Q: The target is vibriobactin-specific isochorismatase from Planctomycetota.

Target sequence: MPHANMLEADLTALVVIDVQEKMLSAISSSTPDALVARMAVLVKTARLLDVPVIFTEQYPRGLGSTDAGLVETLAGATGPLEKTTCSCWRDEGFRAALQATEREHVILCGVETHVCIQQTALDLLRVDYVPFVPADAVGSRRPVDYQTALDRMRSAGVVVSTVESLMFELIERCDHPRFKEFLKLVK

Starting minibinder: DELREKYELMKEAARRRDVRKVIETARFAVKQILRMHKEMSPEDKKAFRSINRRYRESIENGDPEELFRAAEEALELALEAREKIRRARQ

This is the structural model for those sequences.
Amino acid sequence: MPHANMLEADLTALVVIDVQEKMLSAISSSTPDALVARMAVLVKTARLLDVPVIFTEQYPRGLGSTDAGLVETLAGATGPLEKTTCSCWRDEGFRAALQATEREHVILCGVETHVCIQQTALDLLRVDYVPFVPADAVGSRRPVDYQTALDRMRSAGVVVSTVESLMFELIERCDHPRFKEFLKLVK
Amino acid sequence: DELREKYELMKEAARRRDVRKVIETARFAVKQILRMHKEMSPEDKKAFRSINRRYRESIENGDPEELFRAAEEALELALEAREKIRRARQ
């Protein structure tokens, strides 16, 4: 029985996908600011726990750069990795960067849930990664695309979760040396 | 010994060209390696990176012969690393 669907910080990489202002302005779920805030919390947690962070930009010449609200939080991460594919895995630069992390659990956050997120998650499953998608850190222009993509990913074996659930799996224990700092991130 | 059993199952599956079963046994080996990862030598960690890269590439490229080789090497590494760790604990 697969109860190995819990994160371990030493096995985890975080991938932040295409969080570009022009793409965020079209999201119709919660406000773009709320979505970016959840992603920022996740990135700060990853950095606190030495989880490698990779971020991508879709065709930034046409779609602009990563949202200003996230850029400072992403300082020191690997990226931006520019791509024109929907699935990050189909970009050679991304494949090399992810494999260099030597990680097996991959958290995917960003936009759009039913396009780059879903296609990346399904490709990662195919090549034997364990993808995790926090539902509150992904978004789509239309609710039906968002919900259908989460349902499809869950049925395929992607671990659909939330930012807070994943944060607590990463810290694991309340006597972790960084637990006090971790609690400042929980909201 | 479940790891040795998986190794034998992998060899039989490879002879039958049962790609799905070979993948299942390779997944088991990778899980065992990840459990041991912190205690593995730098050389065994390097071997794992190489094997895992080739394993994933073989799936991407649809290359069953390379898949079978990478799966066998993963299971061998898991067995060897486990033995080294057991000796170091004694």

A: All the structures and binding outcomes here are computer predictions, not measurements.

Q: What do N52A and R53H do in the binder's helix 3?

A: Their predicted effect is positive, and this variant becomes the running best. A52 gives up asparagine's hydrogen bond to the target's E104. However, H53 rests against and hydrogen-bonds to the target's Q99, which arginine only grazed. The binder's E57 also bonds to Q99, and its E60 meets the target's R95. These gains may outweigh the loss, though neither mutation can be credited alone.

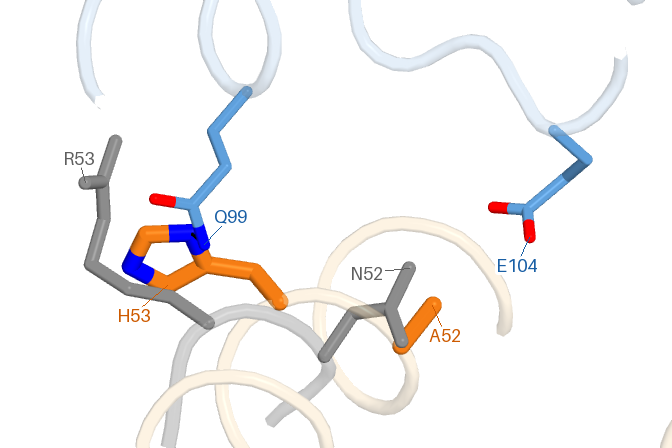
R53H and N52A near the target's Q99 and E104, with old side chains gray, new ones orange and target residues blue. Dashes in these pictures mark polar contacts in a single prediction; some don't hold up in repeat predictions, and the text doesn't count them.

Q: What about M36V in helix 2 with E57T in helix 3?

A: The variant is expected to be a weaker binder, and it cannot be placed reliably on the target. M36 had no lasting target contact, while E57 bonded to the target's Q99. Threonine may be too short for that bond, and both new residues are β-branched, which helices tend to disfavor.

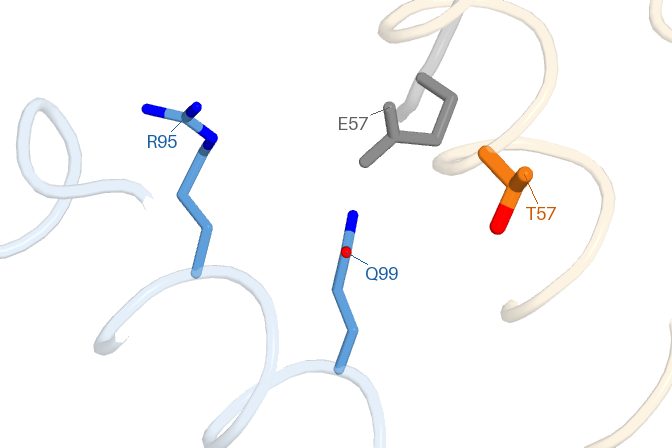
E57T with the target's R95 and Q99.

Q: And R27Y in helix 2 with R89Y in helix 4?

A: The predicted effect is strongly negative, leaving the binding arrangement uncertain. The binder's R27 formed a salt bridge with the target's D128, which neutral tyrosine cannot do. Since R89 made no consistent contact, position 27 is the likelier cause.

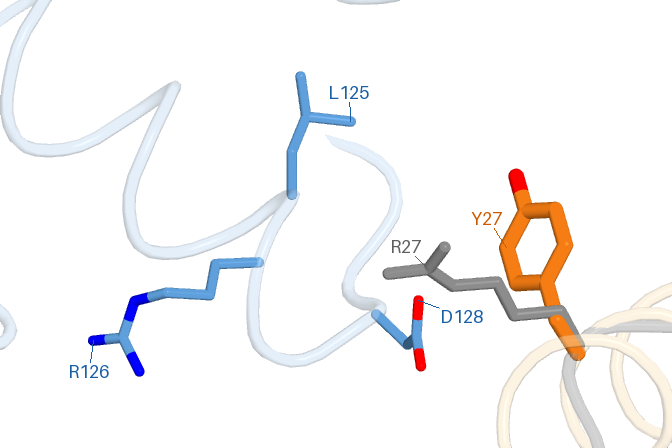
R27Y, overlaid on the earlier design's pose, with the target's L125, R126 and D128.

Q: How do L34A and H37D, both in helix 2, fare?

A: A much weaker binder is expected, with no dependable placement. L34 lay against the target's A4, L11 and E104, and H37 against its L11. Alanine probably leaves a gap, while aspartate brings negative charge toward an already acidic surface.

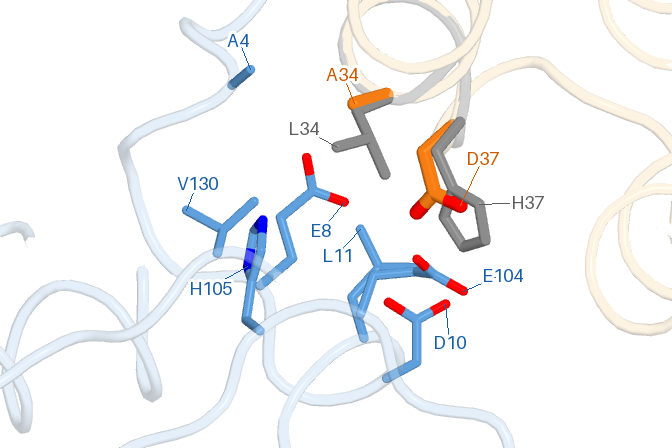
L34A and H37D, overlaid on the earlier design's pose, with the target's A4, E8, D10, L11, E104 and V130.

Q: What happens with L34R, plus K84E in helix 4?

A: The predicted effect is neutral, so neither is kept. R34 leaves the target's A4 and L11, instead lying against V130, forming a salt bridge with E104 and bonding to the backbone of D128. The binder's R27 adds a bond to the backbone of the target's R126. Position 84 stays out of contact, so the new polar interactions may simply balance the lost hydrophobic ones.

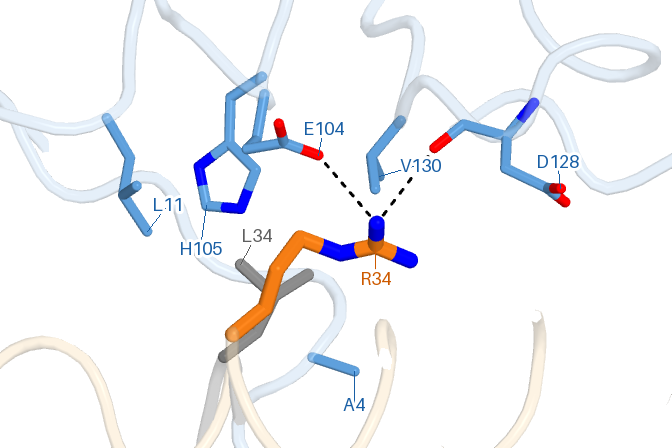
L34R with the target's A4, L11, E104, D128 and V130.

Q: What of R27K with E60Q, in helix 3?

A: This variant is expected to bind more weakly. K27 still touches the target's D128, but without a salt bridge. Q60 keeps the hydrogen bond to the target's W89 and the contact with R95, but has no charge to pair with R126. Either lost bridge could be responsible.

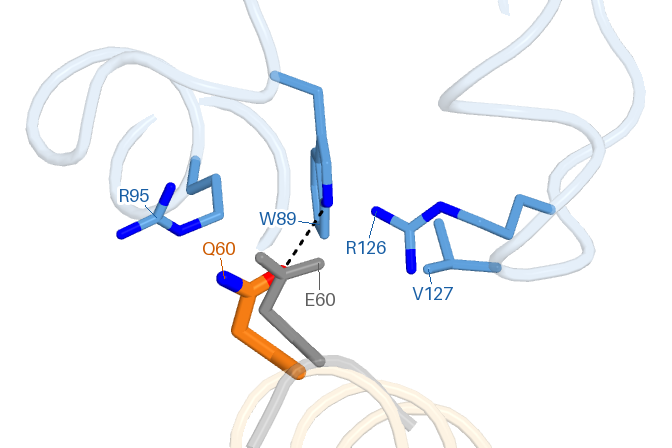
E60Q with the target's W89, R95 and R126.

Q: How about K38Y in helix 2 and F48P in helix 3?

A: Together they have a large negative predicted effect, and the docking becomes unreliable. K38 rested against the target's E8 and paired with E172, while F48 leaned on its E104. Tyrosine removes a complementary charge, and proline both removes the aromatic ring and probably distorts the helix.

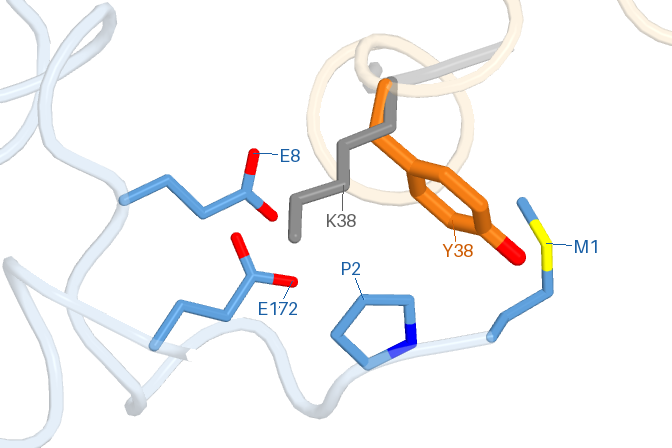
K38Y, overlaid on the earlier design's pose, with the target's E8 and E172.

Q: And R27I with E60S?

A: Expect a far weaker binder, with no clear position on the target. Neither residue is charged, so the salt bridges to the target's D128 and R126 cannot form. Serine is probably also too short to reach the target's W89, as glutamine could.

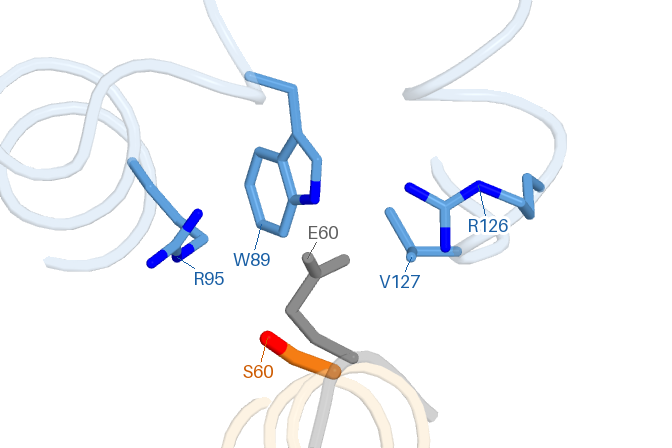
E60S, overlaid on the earlier design's pose, with the target's W89, R95 and R126.

Q: What does L34R do alongside Y55F in helix 3?

A: The predicted effect is strongly positive, making this the running best. F55 still lies against the target's D128 but lacks tyrosine's hydrogen bond to it. R34 again trades the target's A4 and L11 for V130 and the backbone of D128, and now forms salt bridges with both E104 and D128. The binder's R27 gains a bond to the backbone of the target's L125, while H53 loses its bond to Q99.

L34R with K84E was neutral, which points to Y55F or to this pairing. Removing the hydroxyl may free the target's D128 to engage the arginine.

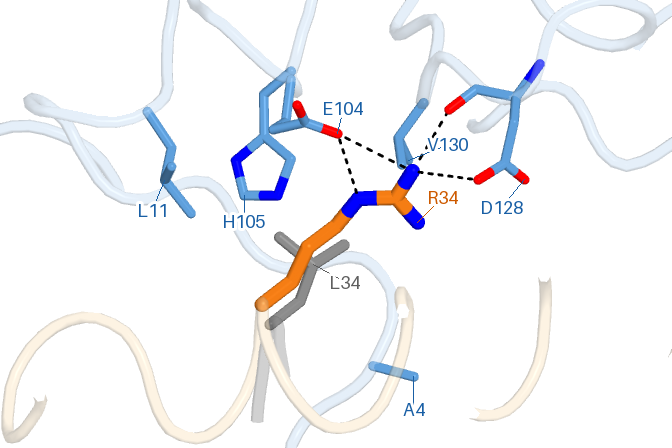
L34R with the target's A4, L11, E104, D128 and V130.

Q: What about A52N and R56F in helix 3?

A: The variant is expected to be a much weaker binder, and its placement is doubtful. A52 only brushed the target's E104. R56 formed a salt bridge with E104, bonded to the backbone of the target's V127 and D128, and lay against V127 and Y129. Phenylalanine can make none of those polar interactions. Since the starting design accommodated N52, R56F is the main suspect.

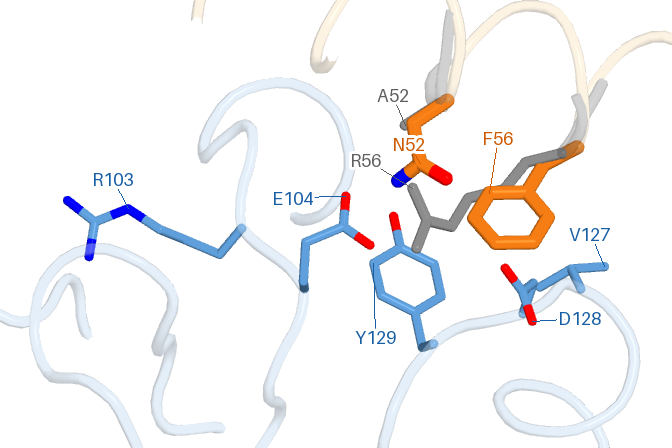
R56F and A52N, overlaid on the earlier design's pose, with the target's E104, V127, D128 and Y129.

Q: How do R20E in helix 2 and E57D compare?

A: Predicted binding is essentially unchanged, and the running best stays. Position 20 has no regular target contact with either charge. D57 preserves the hydrogen bond to the target's Q99, so a shorter carboxylate appears sufficient.

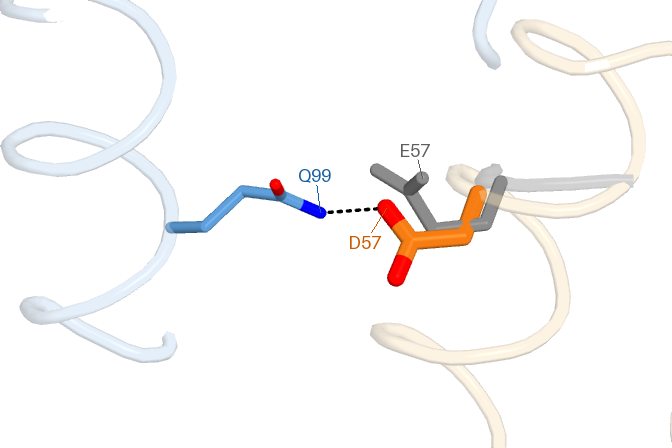
E57D with the target's Q99.

Q: And H53R with K84E?

A: The predicted effect is negligible, so neither carries forward. H53 rested against the target's Q99, whereas R53 bonds to its backbone. The binder's E60 loses a salt bridge it had acquired with the target's R95, and E84 remains out of contact. The gain and losses may offset each other.

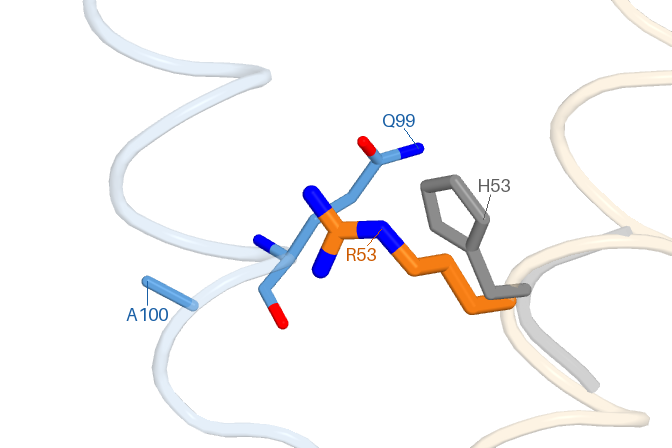
H53R with the target's Q99 and A100.

Q: What comes of H37Y with F55T?

A: A far weaker binder is predicted. Y37 keeps the contact with the target's L11 but loses histidine's contact and hydrogen bond with E8. T55 no longer holds against the target's D128. The binder's H53 regains its bond to the target's Q99, apparently too little to compensate. Either mutation could account for the drop.

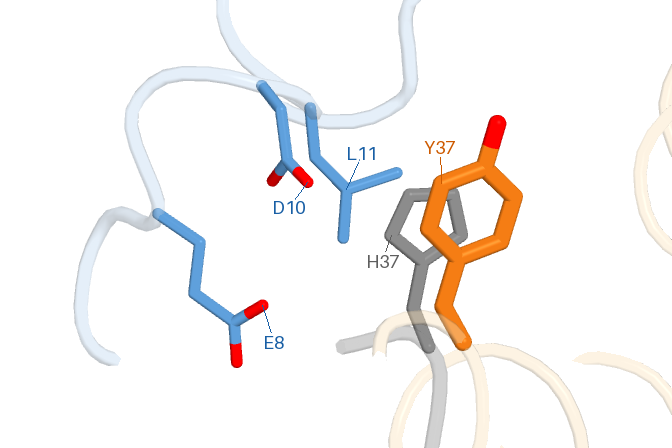
H37Y with the target's E8, D10 and L11.

Q: And R27K with F55L?

A: This variant is expected to bind about as well as the running best, which stays. K27 keeps the bonds to the backbone of the target's L125 and R126 and still touches D128, without the salt bridge. L55 loses contact with D128. Elsewhere, H53 bonds to the target's Q99, while H37 loses its bond to E8.

These losses appear tolerable, so missing contacts alone do not readily explain the drop with H37Y and F55T. Leucine may preserve hydrophobic bulk that threonine lacks.

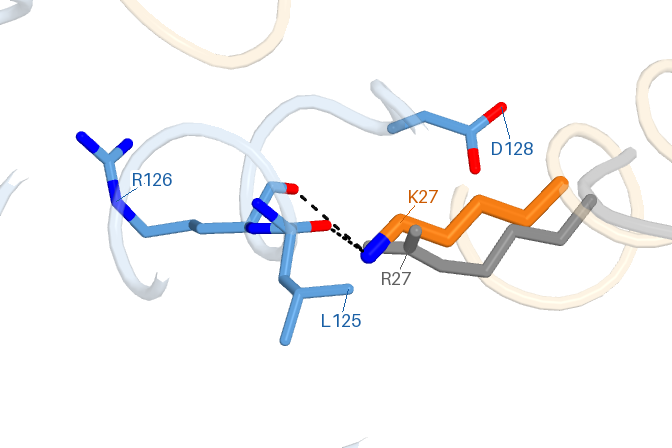
R27K with the target's L125, R126 and D128.

Q: What do F48W and E60Q do?

A: Their predicted effect is heavily negative, and no trustworthy complex emerges. Tryptophan may be too bulky where F48 met the target's E104. E60 bonded to the target's W89 and paired with R95 and R126, and glutamine cannot keep those salt bridges. Every variant replacing E60 has fared worse, though always with a second mutation.

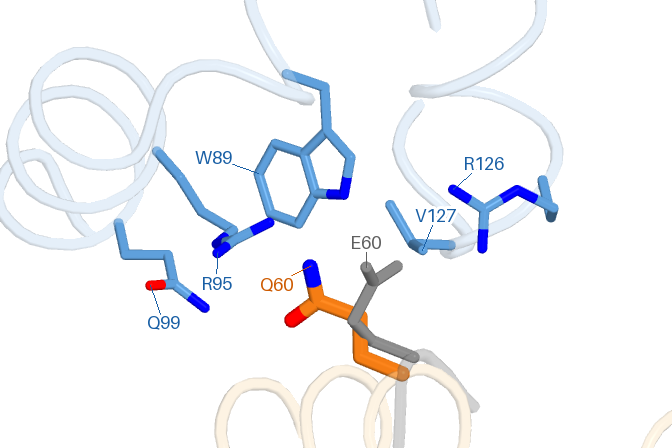
E60Q, overlaid on the earlier design's pose, with the target's W89, R95 and R126.

Q: What about R34M with A52E?

A: The expected result is a much weaker binder whose placement is unresolved. Methionine cannot reproduce R34's salt bridges to the target's E104 and D128, or its bond to the D128 backbone. E52 puts a negative charge near E104, where alanine hardly made contact. Lost attraction and added repulsion could both contribute.

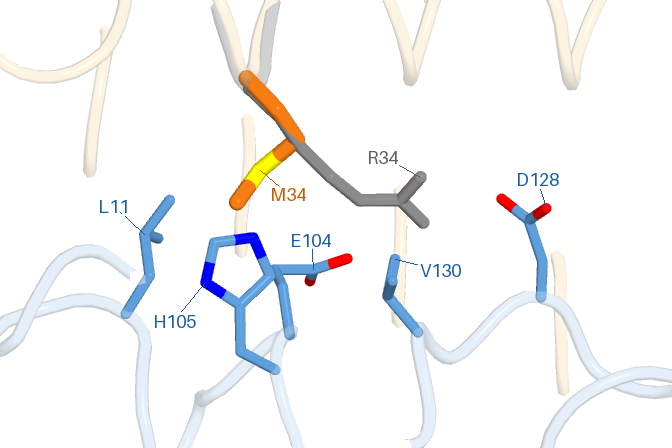
R34M, overlaid on the earlier design's pose, with the target's E104, D128 and V130.

Q: And V30M in helix 2 with H53R?

A: This is expected to be a stronger binder and becomes the running best. M30, like valine, only skims the target's E104 and D128. R53 makes less contact with the target's Q99 than histidine did, and the binder's E60 loses its bridge to R95. H53R with K84E was neutral, hinting that V30M helps, but the contacts do not explain the gain.

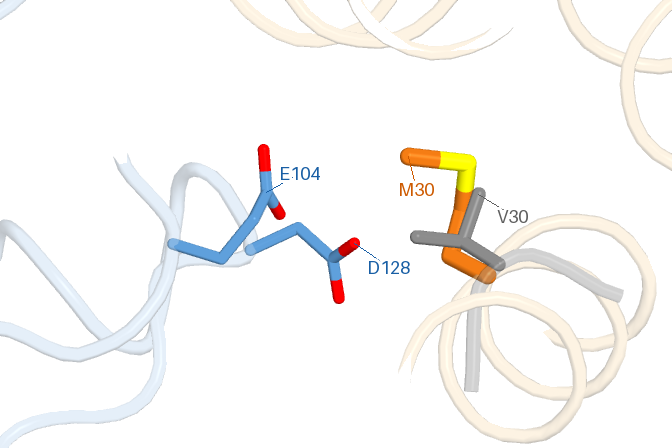
V30M with the target's E104 and D128.

Q: Which design is best overall?

A: That last variant, which carries V30M, L34R, N52A and Y55F, with position 53 back to arginine. It is expected to be a far stronger binder than the start, and its interface is predicted with confidence.

Final sequence: DELREKYELMKEAARRRDVRKVIETARFAMKQIRRMHKEMSPEDKKAFRSIARRFRESIENGDPEELFRAAEEALELALEAREKIRRARQ

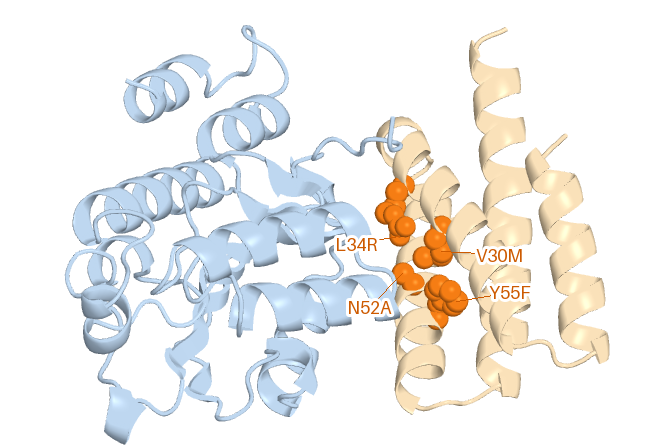
The final complex, with the target pale blue, the binder pale orange and side chains that differ from the start as orange spheres.

Q: What does this target want from a binder?

A: The predictions favor positive side chains from helices 2 and 3 around the target's E104 and D128. Arginines at binder positions 34 and 56 combine salt bridges with bonds to the target's backbone. Position 27 does likewise, though lysine can be tolerated there. Farther out, the binder's K38 and R49 pair with the target's E172 and E102, and H37 meets E8 and L11. Position 60 prefers glutamate, facing the target's W89 and R126.

Hydrophobic support comes from the binder's F48 against the target's E104, I59 against V127 and F55 against D128, with F55 favored over tyrosine alongside R34. The best design also has methionine at 30 and alanine at 52.

Although the mutations came in pairs, the predictions argue against removing the charge at 27, 38, 56 or 60, or at 34 once R34 and F55 are in place. They also disfavor acids at 37 or 52, small residues at 34 or 55, tyrosine at 37, and proline or tryptophan at 48.